Client: One aspartate stands out on this patch of the target, a transcriptional regulator: it is the only charged side chain at the site. The binder is a nanobody, and I number both chains sequentially from their first residue.
Target sequence: MGRNHEKLHNNLEEHRKASGYTQQDLSLAADVSRKSINAIENGIYIPSTVLALKIAKTLNCTVEELFELPNLKKH
Starting binder sequence: EVQLVESGGGLVQPGGSLRLSCAASGRTFSLAAMAWFRQAPGQEREFVAGIFLKTGVTLYADSVRGRFTNSRDNSKNTLYLQMNSLRAEDTAVYYCAAPNKDSDGSITDPNGMAYWGQGTLVTVSS

Folding the sequences together gives this model.
Amino acid sequence: MGRNHEKLHNNLEEHRKASGYTQQDLSLAADVSRKSINAIENGIYIPSTVLALKIAKTLNCTVEELFELPNLKKH
Amino acid sequence: EVQLVESGGGLVQPGGSLRLSCAASGRTFSLAAMAWFRQAPGQEREFVAGIFLKTGVTLYADSVRGRFTNSRDNSKNTLYLQMNSLRAEDTAVYYCAAPNKDSDGSITDPNGMAYWGQGTLVTVSS
């Protein structure tokens, strides 16, 4: 839970809804627990690299579209 | 308004195959997902398979995984269910369904579906 957890920009909910998934549906499609999806969307949990890749693949988008570092990406 | 019409049901021997079709018409551009459910006599409707239309990702009930395959033909607005290695317990009326775009229920939940076809009977019997 470090400083990066609290500052990570999170577009997961927007992308999930735009693709027509509920949290339960994304859980089933990506083989990821619904608790993890909910925790990620609420900014409580920073996903592992593998988990982020699984979610991005299921939503047919890139990890960078789902998760951004605040202020740092403009350096 | 969306209308769904199933076809392709019939009588088949155990181990056989059938392909069901679901033709969608009306405001189909508003659909985000489509699913197949089935209902045996005296049973509740149960999820069989579903597809998310934007991503092409499919889900299957455990009882049919590896035997049934969802696919679709975008040029015909048609969802297909290829059923292989059929068993007696697959005997049911098969329904095509789609949720309302505002539904927050899972694609696997029949109570979350806004549109239903009339059903097509599949009988697996020796």
């Amino acid at each position: 839970m470090g400083r990066n957890h609290e500052k990570l920009h999170n577009n997961l909910e927007e992308h999930r809804k735009a693709s027509g998934y509920t949290q339960q549906d994304l859980s089933l499609a990506a083989d990821v627990s619904r608790k993890s999806i909910n925790a990620i969307e609420n900014g409580i949990y920073i996903p592992s690299t593998v988990l982020a890749l699984k979610i991005a693949k299921t939503l047919n988008c890139t990890v960078e579209e789902l998760f951004e570092l605040p202020n740092l990406k403009k350096h | 308004e969306v209308q769904l019409v199933e076809s392709g049901g019939g009588l088949v021997q155990p181990g056989g195959s059938l392909r069901l079709s679901c033709a969608a018409s009306g405001r189909t551009f508003s659909l985000a997902a489509m699913a197949w459910f089935r209902q045996a006599p005296g049973q509740e409707r149960e999820f069989v398979a579903g597809i998310f239309l934007k991503t092409g990702v499919t889900l299957y009930a455990d009882s049919v995984r590896g035997r049934f395959t969802n696919s679709r033909d975008n040029s015909k607005n048609t969802l297909y269910l290829q059923m292989n290695s059929l068993r007696a317990e697959d005997t049911a009326v098969y329904y095509c369904a789609a949720p309302n775009k505002d539904s927050d229920g899972s694609i696997t939940d029949p109570n979350g579906m806004a549109y239903w076809g009339q059903g097509t009977l599949v009988t697996v019997s020796s």
What does the binder face there?

Consultant: The aspartate is Asp25 of the target, on a helix with Gln24, Leu28 and Ala29. Beside it lie Ala18 and Ser19, the loop Gly20-Tyr21-Thr22, and a second small patch of Thr58, Leu59 and Asn60. So the site mixes one negative charge, an aromatic ring, exposed backbone and a few greasy spots. The binder meets it with its second and third binding loops, CDR2 and CDR3. All the structures and binding effects we discuss are computed; none has been measured.

Client: Start with Ile107 in the binder's CDR3. Its backbone hydrogen-bonds to Asp25 and its side chain rests against the same residue. What does I107L do to the strength of the complex?

Consultant: It is predicted to weaken it. The model gives no dependable placement for Leu107, so its new contacts can't be read. Leucine is as large and greasy as isoleucine but branches at a different point, so side-chain shape probably matters here. The parent sequence keeps Ile107.

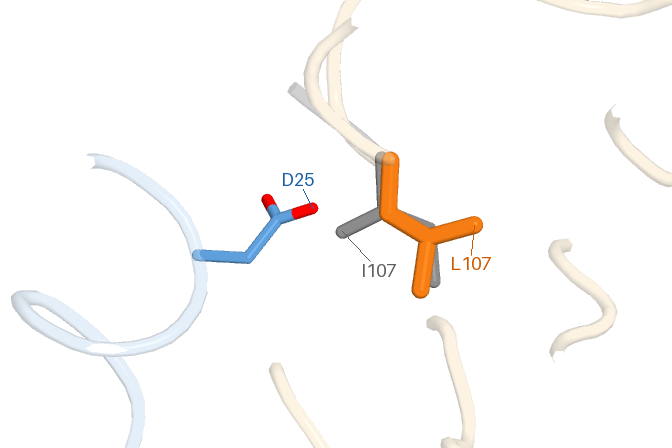
I107L beside target Asp25, with the old side chain in gray, the new one in orange and the target residue in blue. These views use one predicted model apiece and draw its polar contacts as dashes; the discussion ignores those that don't recur across predictions.

Client: Leu59, in CDR2, sits against the target's Leu28 and Ala29. Does L59F leave the binding affinity of the binder intact?

Consultant: No, predicted affinity drops sharply. Leu59 makes a greasy contact with two greasy residues, and the position of Phe59 is too uncertain to say what replaces it. Phenylalanine is greasy too, but bulkier, so size is the likelier problem. Leu59 stays.

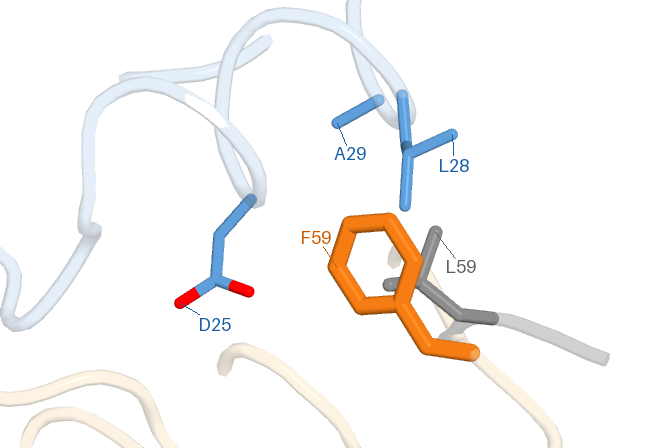
L59F near target residues Asp25, Leu28 and Ala29.

Client: Asp104 is in CDR3, at the edge of the interface near the target's Thr22. Does D104K leave binding intact?

Consultant: Yes, the prediction is essentially untouched. Asp104 only grazes Thr22, and so does Lys104. Reversing the charge probably matters little because the neighbor is uncharged and the contact slight. With no gain, the substitution isn't carried forward.

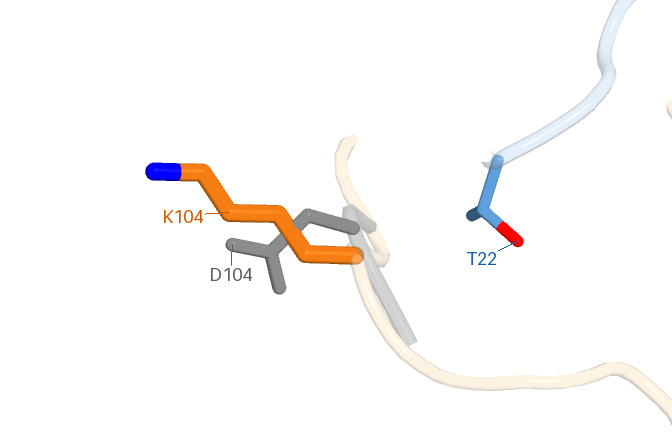
D104K next to target Thr22.

Client: Next door, Gly105 lightly touches Thr22 and Asp25 of the target. What does G105S do to the strength of the complex?

Consultant: It is predicted to strengthen it. Ser105 has the same two light contacts as Gly105, so the contacts don't explain the gain. Serine is less flexible than glycine, and a steadier loop is one possible reason. G105S is carried forward into the parent sequence.

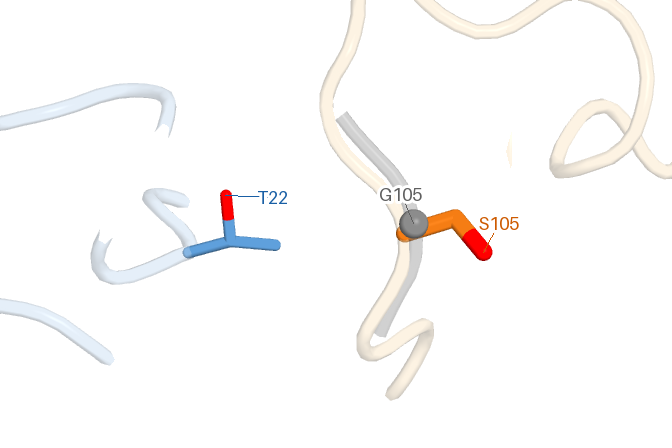
G105S next to target Thr22.

Client: With Ser105 in place, consider Phe52 in CDR2, whose ring lies against the target's Gly20, Tyr21 and Asp25. Does F52L leave the binding affinity of the binder intact?

Consultant: No, predicted affinity drops sharply. Leucine remains greasy but has no aromatic ring, and the model can't settle where it goes. The likely loss is the broad, flat surface that phenylalanine offers Tyr21 and its neighbors. Phe52 stays.

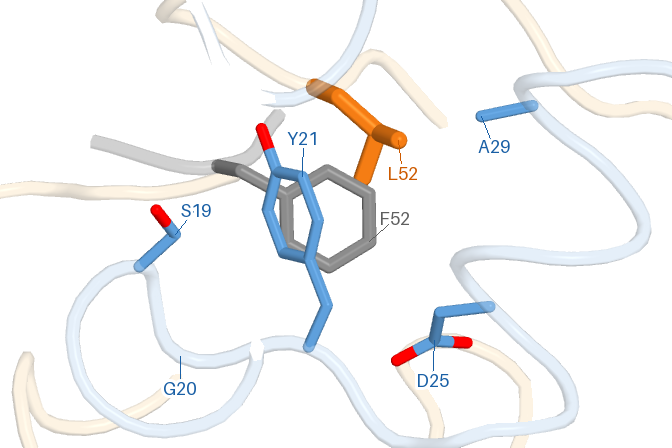
F52L near target residues Ser19, Gly20, Tyr21, Asp25 and Ala29.

Client: Histidine keeps an aromatic ring. In a double mutant, F52H comes with D104Y. Does the pair leave binding intact?

Consultant: No, it is predicted to impair binding, though less severely than a large loss. His52 still rests on Tyr21 and Asp25, and its side chain gains hydrogen bonds to Asp25 and to the backbone of Gly20. Leu59 also reaches Asp25, while Tyr104 only brushes Thr22, as Asp104 did. More polar contacts therefore don't bring a better prediction. Histidine is more polar than phenylalanine, which may cost greasy contact, but the two substitutions can't be separated. Neither is kept.

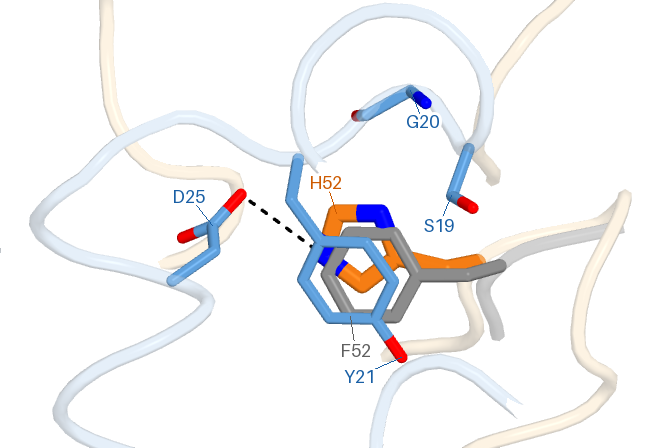
F52H near target residues Ser19, Gly20, Tyr21 and Asp25.

Client: Another double mutant joins F52V to D104E, which keeps the negative charge at 104. What do they do to the strength of the complex?

Consultant: They are predicted to weaken it greatly. Neither new side chain has a trustworthy position, so there are no new contacts to compare. Valine is smaller than phenylalanine and lacks the ring, which plausibly leaves Tyr21 and Asp25 poorly covered. The share owed to D104E is unknown. The parent sequence is unchanged.

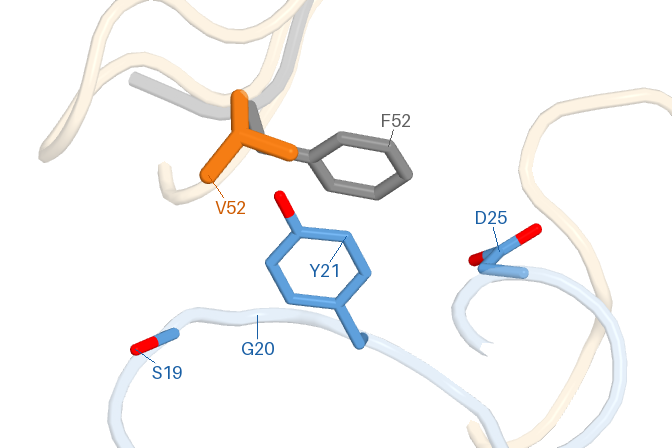
F52V laid onto the earlier design's pose, near target residues Ser19, Gly20, Tyr21 and Asp25.

Client: Back to the greasy side of CDR2. Val57 lightly touches the target's Tyr21, Ala29 and Thr58, and Leu59 sits on Leu28 and Ala29. Does V57I together with L59M leave the binding affinity of the binder intact?

Consultant: No, predicted affinity drops sharply. Both replacements are greasy, yet the model places neither with confidence. Greasiness alone is evidently not enough; the fit of these side chains may be what suffers. Because they change together, neither can be blamed singly. Val57 and Leu59 both stay.

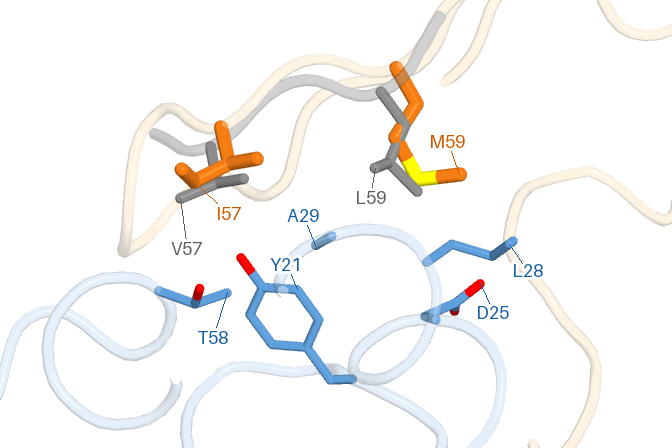
V57I and L59M near target residues Tyr21, Asp25, Leu28, Ala29 and Thr58.

Client: Take position 104 alone again, with an aromatic side chain near the target's Thr22. Does D104F leave binding intact?

Consultant: No, it is predicted to impair binding severely. Asp104 had little contact to lose, and Phe104 has no reliable placement. A large, greasy ring is a poor match for a polar threonine at the edge of the site, which may be the reason. Lysine was tolerated here, so the position accepts some changes but not all. Asp104 stays.

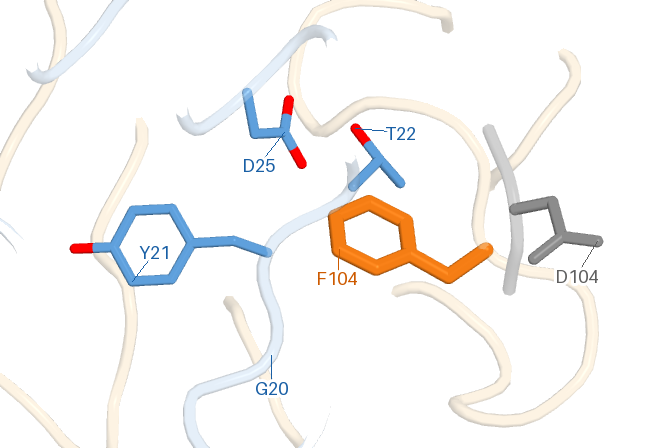
D104F laid onto the earlier design's pose, near target residues Gly20, Tyr21, Thr22 and Asp25.

Client: In CDR2, Lys54 lies against the target's Ser19, while Thr55 hydrogen-bonds to Tyr21 and touches Tyr21 and Leu59. What does K54Y with T55E do to the strength of the complex?

Consultant: The pair is predicted to weaken it. Tyr54 leaves Ser19 for Asn60. Glu55 still touches Tyr21 and Leu59 and adds Asn60, but its hydrogen bond now goes to Ser19 instead of Tyr21. Contacts are exchanged rather than simply lost. Losing the polar link to Tyr21 may matter, though the two effects can't be split. The parent sequence keeps Lys54 and Thr55.

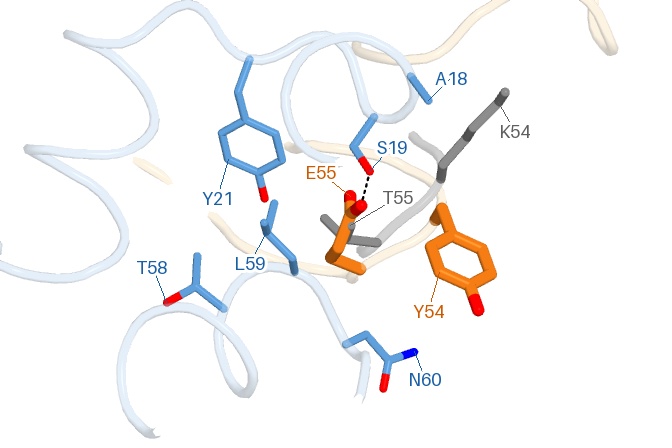
K54Y and T55E near target residues Ala18, Ser19, Tyr21, Thr58, Leu59 and Asn60.

Client: Pro99, early in CDR3, has no steady contact with the target. Does P99R leave the binding affinity of the binder intact?

Consultant: No, predicted affinity actually increases. Arg99 forms a salt bridge with Asp25, and its side chain hydrogen-bonds to the backbone of Gly20. Nearby, the binder's Ala32 now rests on Gly20, while Phe52 gives up its contact there but keeps Tyr21 and Asp25. A positive charge facing the site's only negative one is the natural explanation. P99R is carried forward alongside G105S.

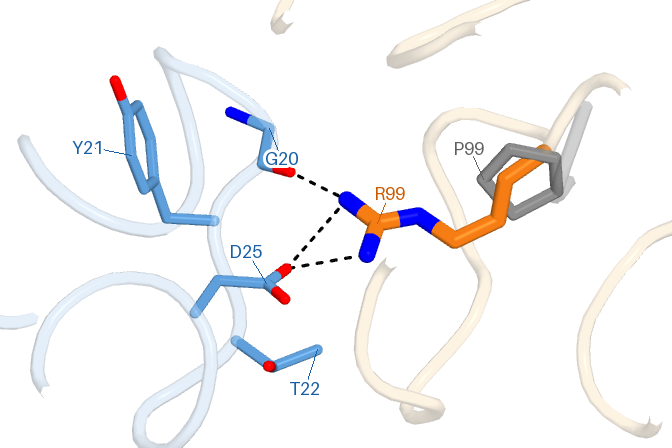
P99R near target residues Gly20, Tyr21, Thr22 and Asp25.

Client: With Arg99 present, a double mutant has F52S in CDR2 and S103K in CDR3, where Ser103 only skims the target's Thr22. Does it leave binding intact?

Consultant: No, it is predicted to impair binding severely. Neither Ser52 nor Lys103 settles into a believable position. Serine is small and polar, so it can't replace the greasy ring that Phe52 lays on Tyr21 and Asp25; that is the likelier cause, but S103K is not tested alone. Both original residues stay.

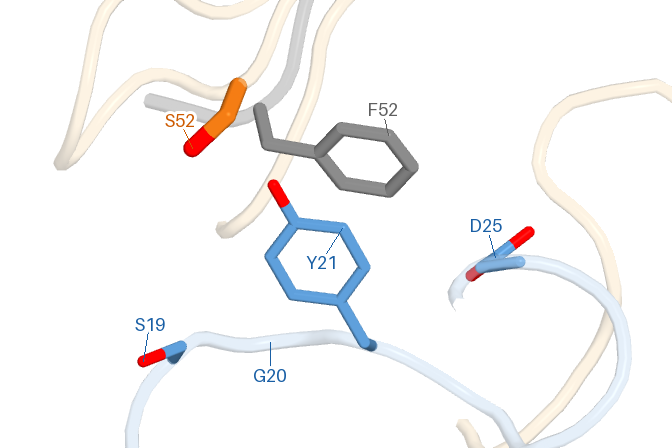
F52S laid onto the earlier design's pose, near target residues Ser19, Gly20, Tyr21 and Asp25.

Client: K54Q removes a positive charge beside the target's Ser19, and D104L comes with it near Thr22. What do the two do to the strength of the complex?

Consultant: They are predicted to weaken it. Gln54 touches Ala18 and Ser19 only lightly, where Lys54 had a firmer hold on Ser19. Leu104 has the same faint contact with Thr22 as Asp104. The shorter, uncharged glutamine may grip less well, but a greasy leucine at 104 could contribute too. Neither substitution is kept.

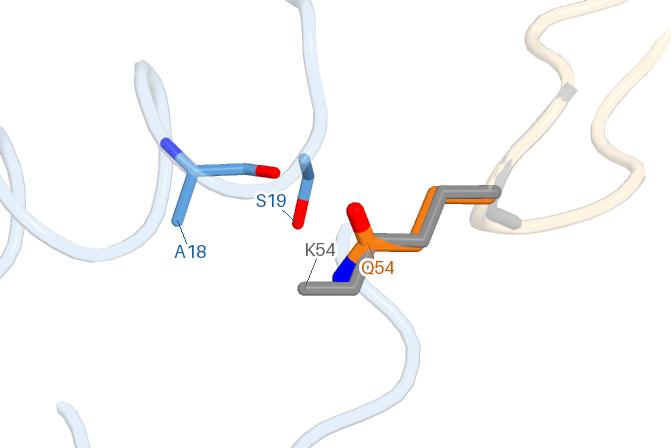
K54Q near target residues Ala18 and Ser19.

Client: Now Arg99 itself, which holds Asp25 and the backbone of Gly20 on the target. Does R99V leave the binding affinity of the binder intact?

Consultant: No, predicted affinity drops sharply. Val99 has no steady contact with the target, so both the salt bridge and the hydrogen bond are gone. Lys54 gains a side-chain hydrogen bond to the backbone of Ala18, but that doesn't make up for it. Valine has no charge to offer Asp25, which probably explains the loss. Arg99 stays.

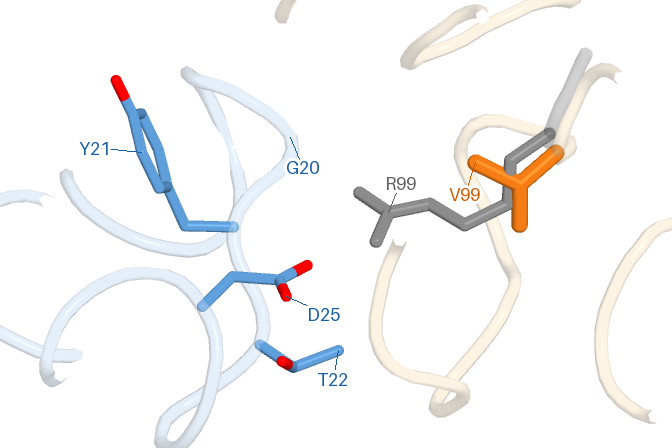
R99V near target residues Gly20, Tyr21, Thr22 and Asp25.

Client: Thr55 can also be tested alone, with a longer, neutral side chain facing the target's Tyr21 and Leu59. Does T55Q leave binding intact?

Consultant: No, it is predicted to impair binding severely. Gln55 keeps Leu59 but loses both the hydrogen bond and the packing to Tyr21, bonding to Ser19 instead. Lys54 also loses its contact with Ser19. As with glutamate at this position, a larger polar side chain trades the Tyr21 hydrogen bond for one to Ser19, and this time no partner substitution clouds the result. Thr55 stays.

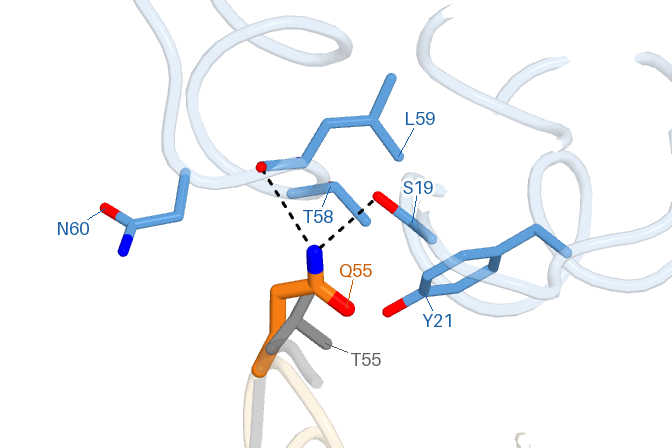
T55Q near target residues Ser19, Tyr21, Thr58, Leu59 and Asn60.

Client: Leucine is longer than valine. Placed at 99, opposite the target's Asp25 and Gly20, what does R99L do to the strength of the complex?

Consultant: It is predicted to weaken it greatly. The model offers no firm position for Leu99. Like valine, leucine is greasy and uncharged, so it can't form arginine's salt bridge with Asp25. The parent sequence still carries Arg99.

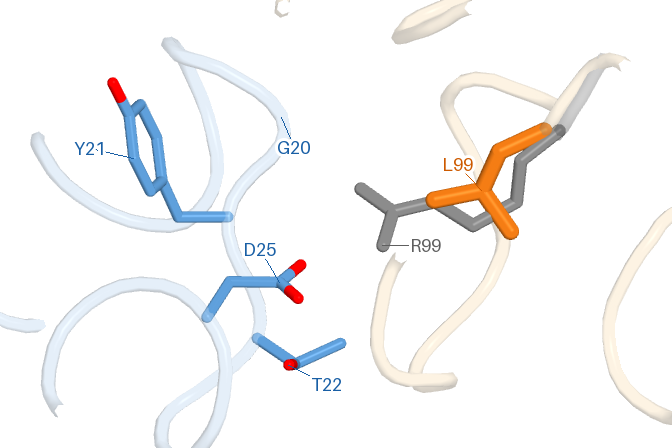
R99L laid onto the earlier design's pose, near target residues Gly20, Tyr21, Thr22 and Asp25.

Client: The next double mutant has A32N in CDR1, where Ala32 sits on the target's Gly20, and T108V in CDR3, where Thr108 grazes Leu28. Does it leave the binding affinity of the binder intact?

Consultant: No, predicted affinity actually increases. Asn32 stays on Gly20, and Val108 now packs firmly against Leu28. Lys54 also gains a side-chain hydrogen bond to the backbone of Ala18. Valine is greasier than threonine and so suits Leu28, which may help, but the pair can't be divided. Both A32N and T108V are carried forward with G105S and P99R.

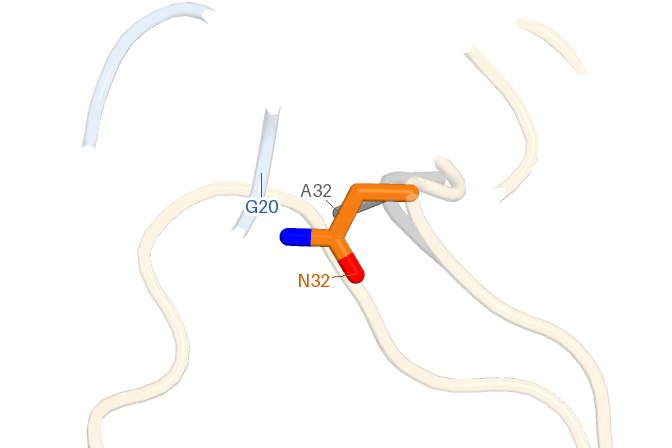
A32N next to target Gly20.

Client: In that parent sequence, Ser106 of CDR3 hydrogen-bonds to the target's Asp25 and rests on Gln24. Does S106N leave binding intact?

Consultant: No, it is predicted to impair binding severely. Asn106 keeps Gln24 but loses the hydrogen bond to Asp25, and Ile107 loses its packing there. Two hydrogen bonds appear elsewhere, from the Asn32 side chain to the backbone of Gly20 and from the Ser105 backbone to Thr22, without rescuing the prediction. Asparagine is polar but larger than serine, so the tight spot beside Asp25 may not suit it. Ser106 stays.

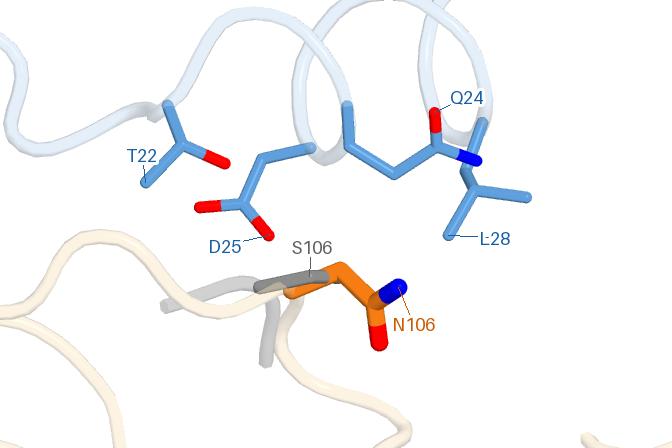
S106N near target residues Thr22, Gln24, Asp25 and Leu28.

Client: And a much larger side chain at the same place, against the target's Gln24 and Asp25: what does S106Y do to the strength of the complex?

Consultant: It is predicted to weaken it greatly. Tyr106 spreads over Gln24, Asp25 and Leu28, yet the hydrogen bond to Asp25 is lost and Val108 no longer packs on Leu28. The same two hydrogen bonds appear at Asn32 and Ser105. The bulky ring probably crowds out its neighbor, so touching more of the target isn't an advantage here. Ser106 stays again.

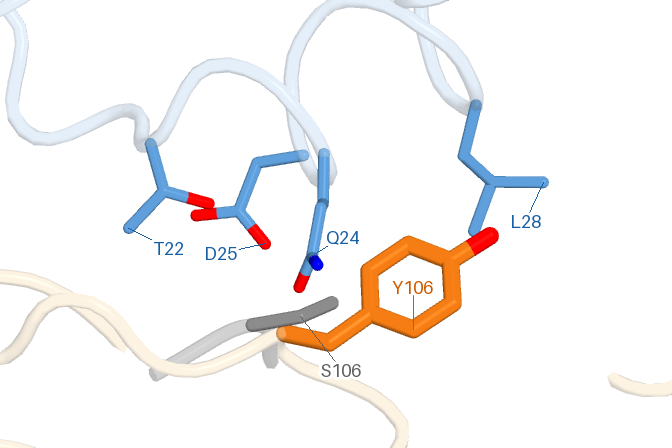
S106Y near target residues Thr22, Gln24, Asp25 and Leu28.

Client: Which sequence is the best overall, then?

Consultant: The one carrying A32N, P99R, G105S and T108V. It is predicted to bind far more strongly than the starting design.
Final binder sequence: EVQLVESGGGLVQPGGSLRLSCAASGRTFSLNAMAWFRQAPGQEREFVAGIFLKTGVTLYADSVRGRFTNSRDNSKNTLYLQMNSLRAEDTAVYYCAARNKDSDSSIVDPNGMAYWGQGTLVTVSS

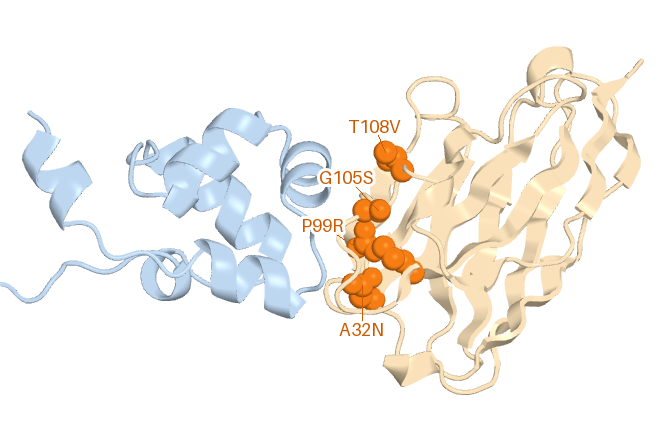
The whole final complex, with the target in pale blue, the binder in pale orange and the side chains that differ from the start as orange spheres.

Client: What does this target want from a binder?

Consultant: The predictions favor answering Asp25 first. They want a positive arginine at 99, since valine and leucine there both do much worse, and a small serine at 106, since asparagine and tyrosine both lose its hydrogen bond. Ile107 adds a backbone hydrogen bond and a side chain that even leucine doesn't match.

In CDR2, they favor the aromatic, greasy Phe52 over Tyr21 and Asp25. Leucine fails there alone; histidine, valine and serine fail only in company. Thr55 should stay small and polar to keep its link to Tyr21. Leu59 suits the greasy patch of Leu28 and Ala29, and phenylalanine is a poor substitute. Lys54 looks useful near Ala18 and Ser19, but it is never tested alone.

At the edges, serine is favored over glycine at 105, for reasons the contacts don't show. Position 104 tolerates lysine but not phenylalanine. Asn32 and Val108 are favored as a pair, with their separate shares unknown.

What to avoid is uncharged, greasy side chains opposite Asp25 at 99, larger ones at 55 and 106, and the assumption that more contacts or hydrogen bonds mean tighter predicted binding. Several mutants gain them and still fare worse.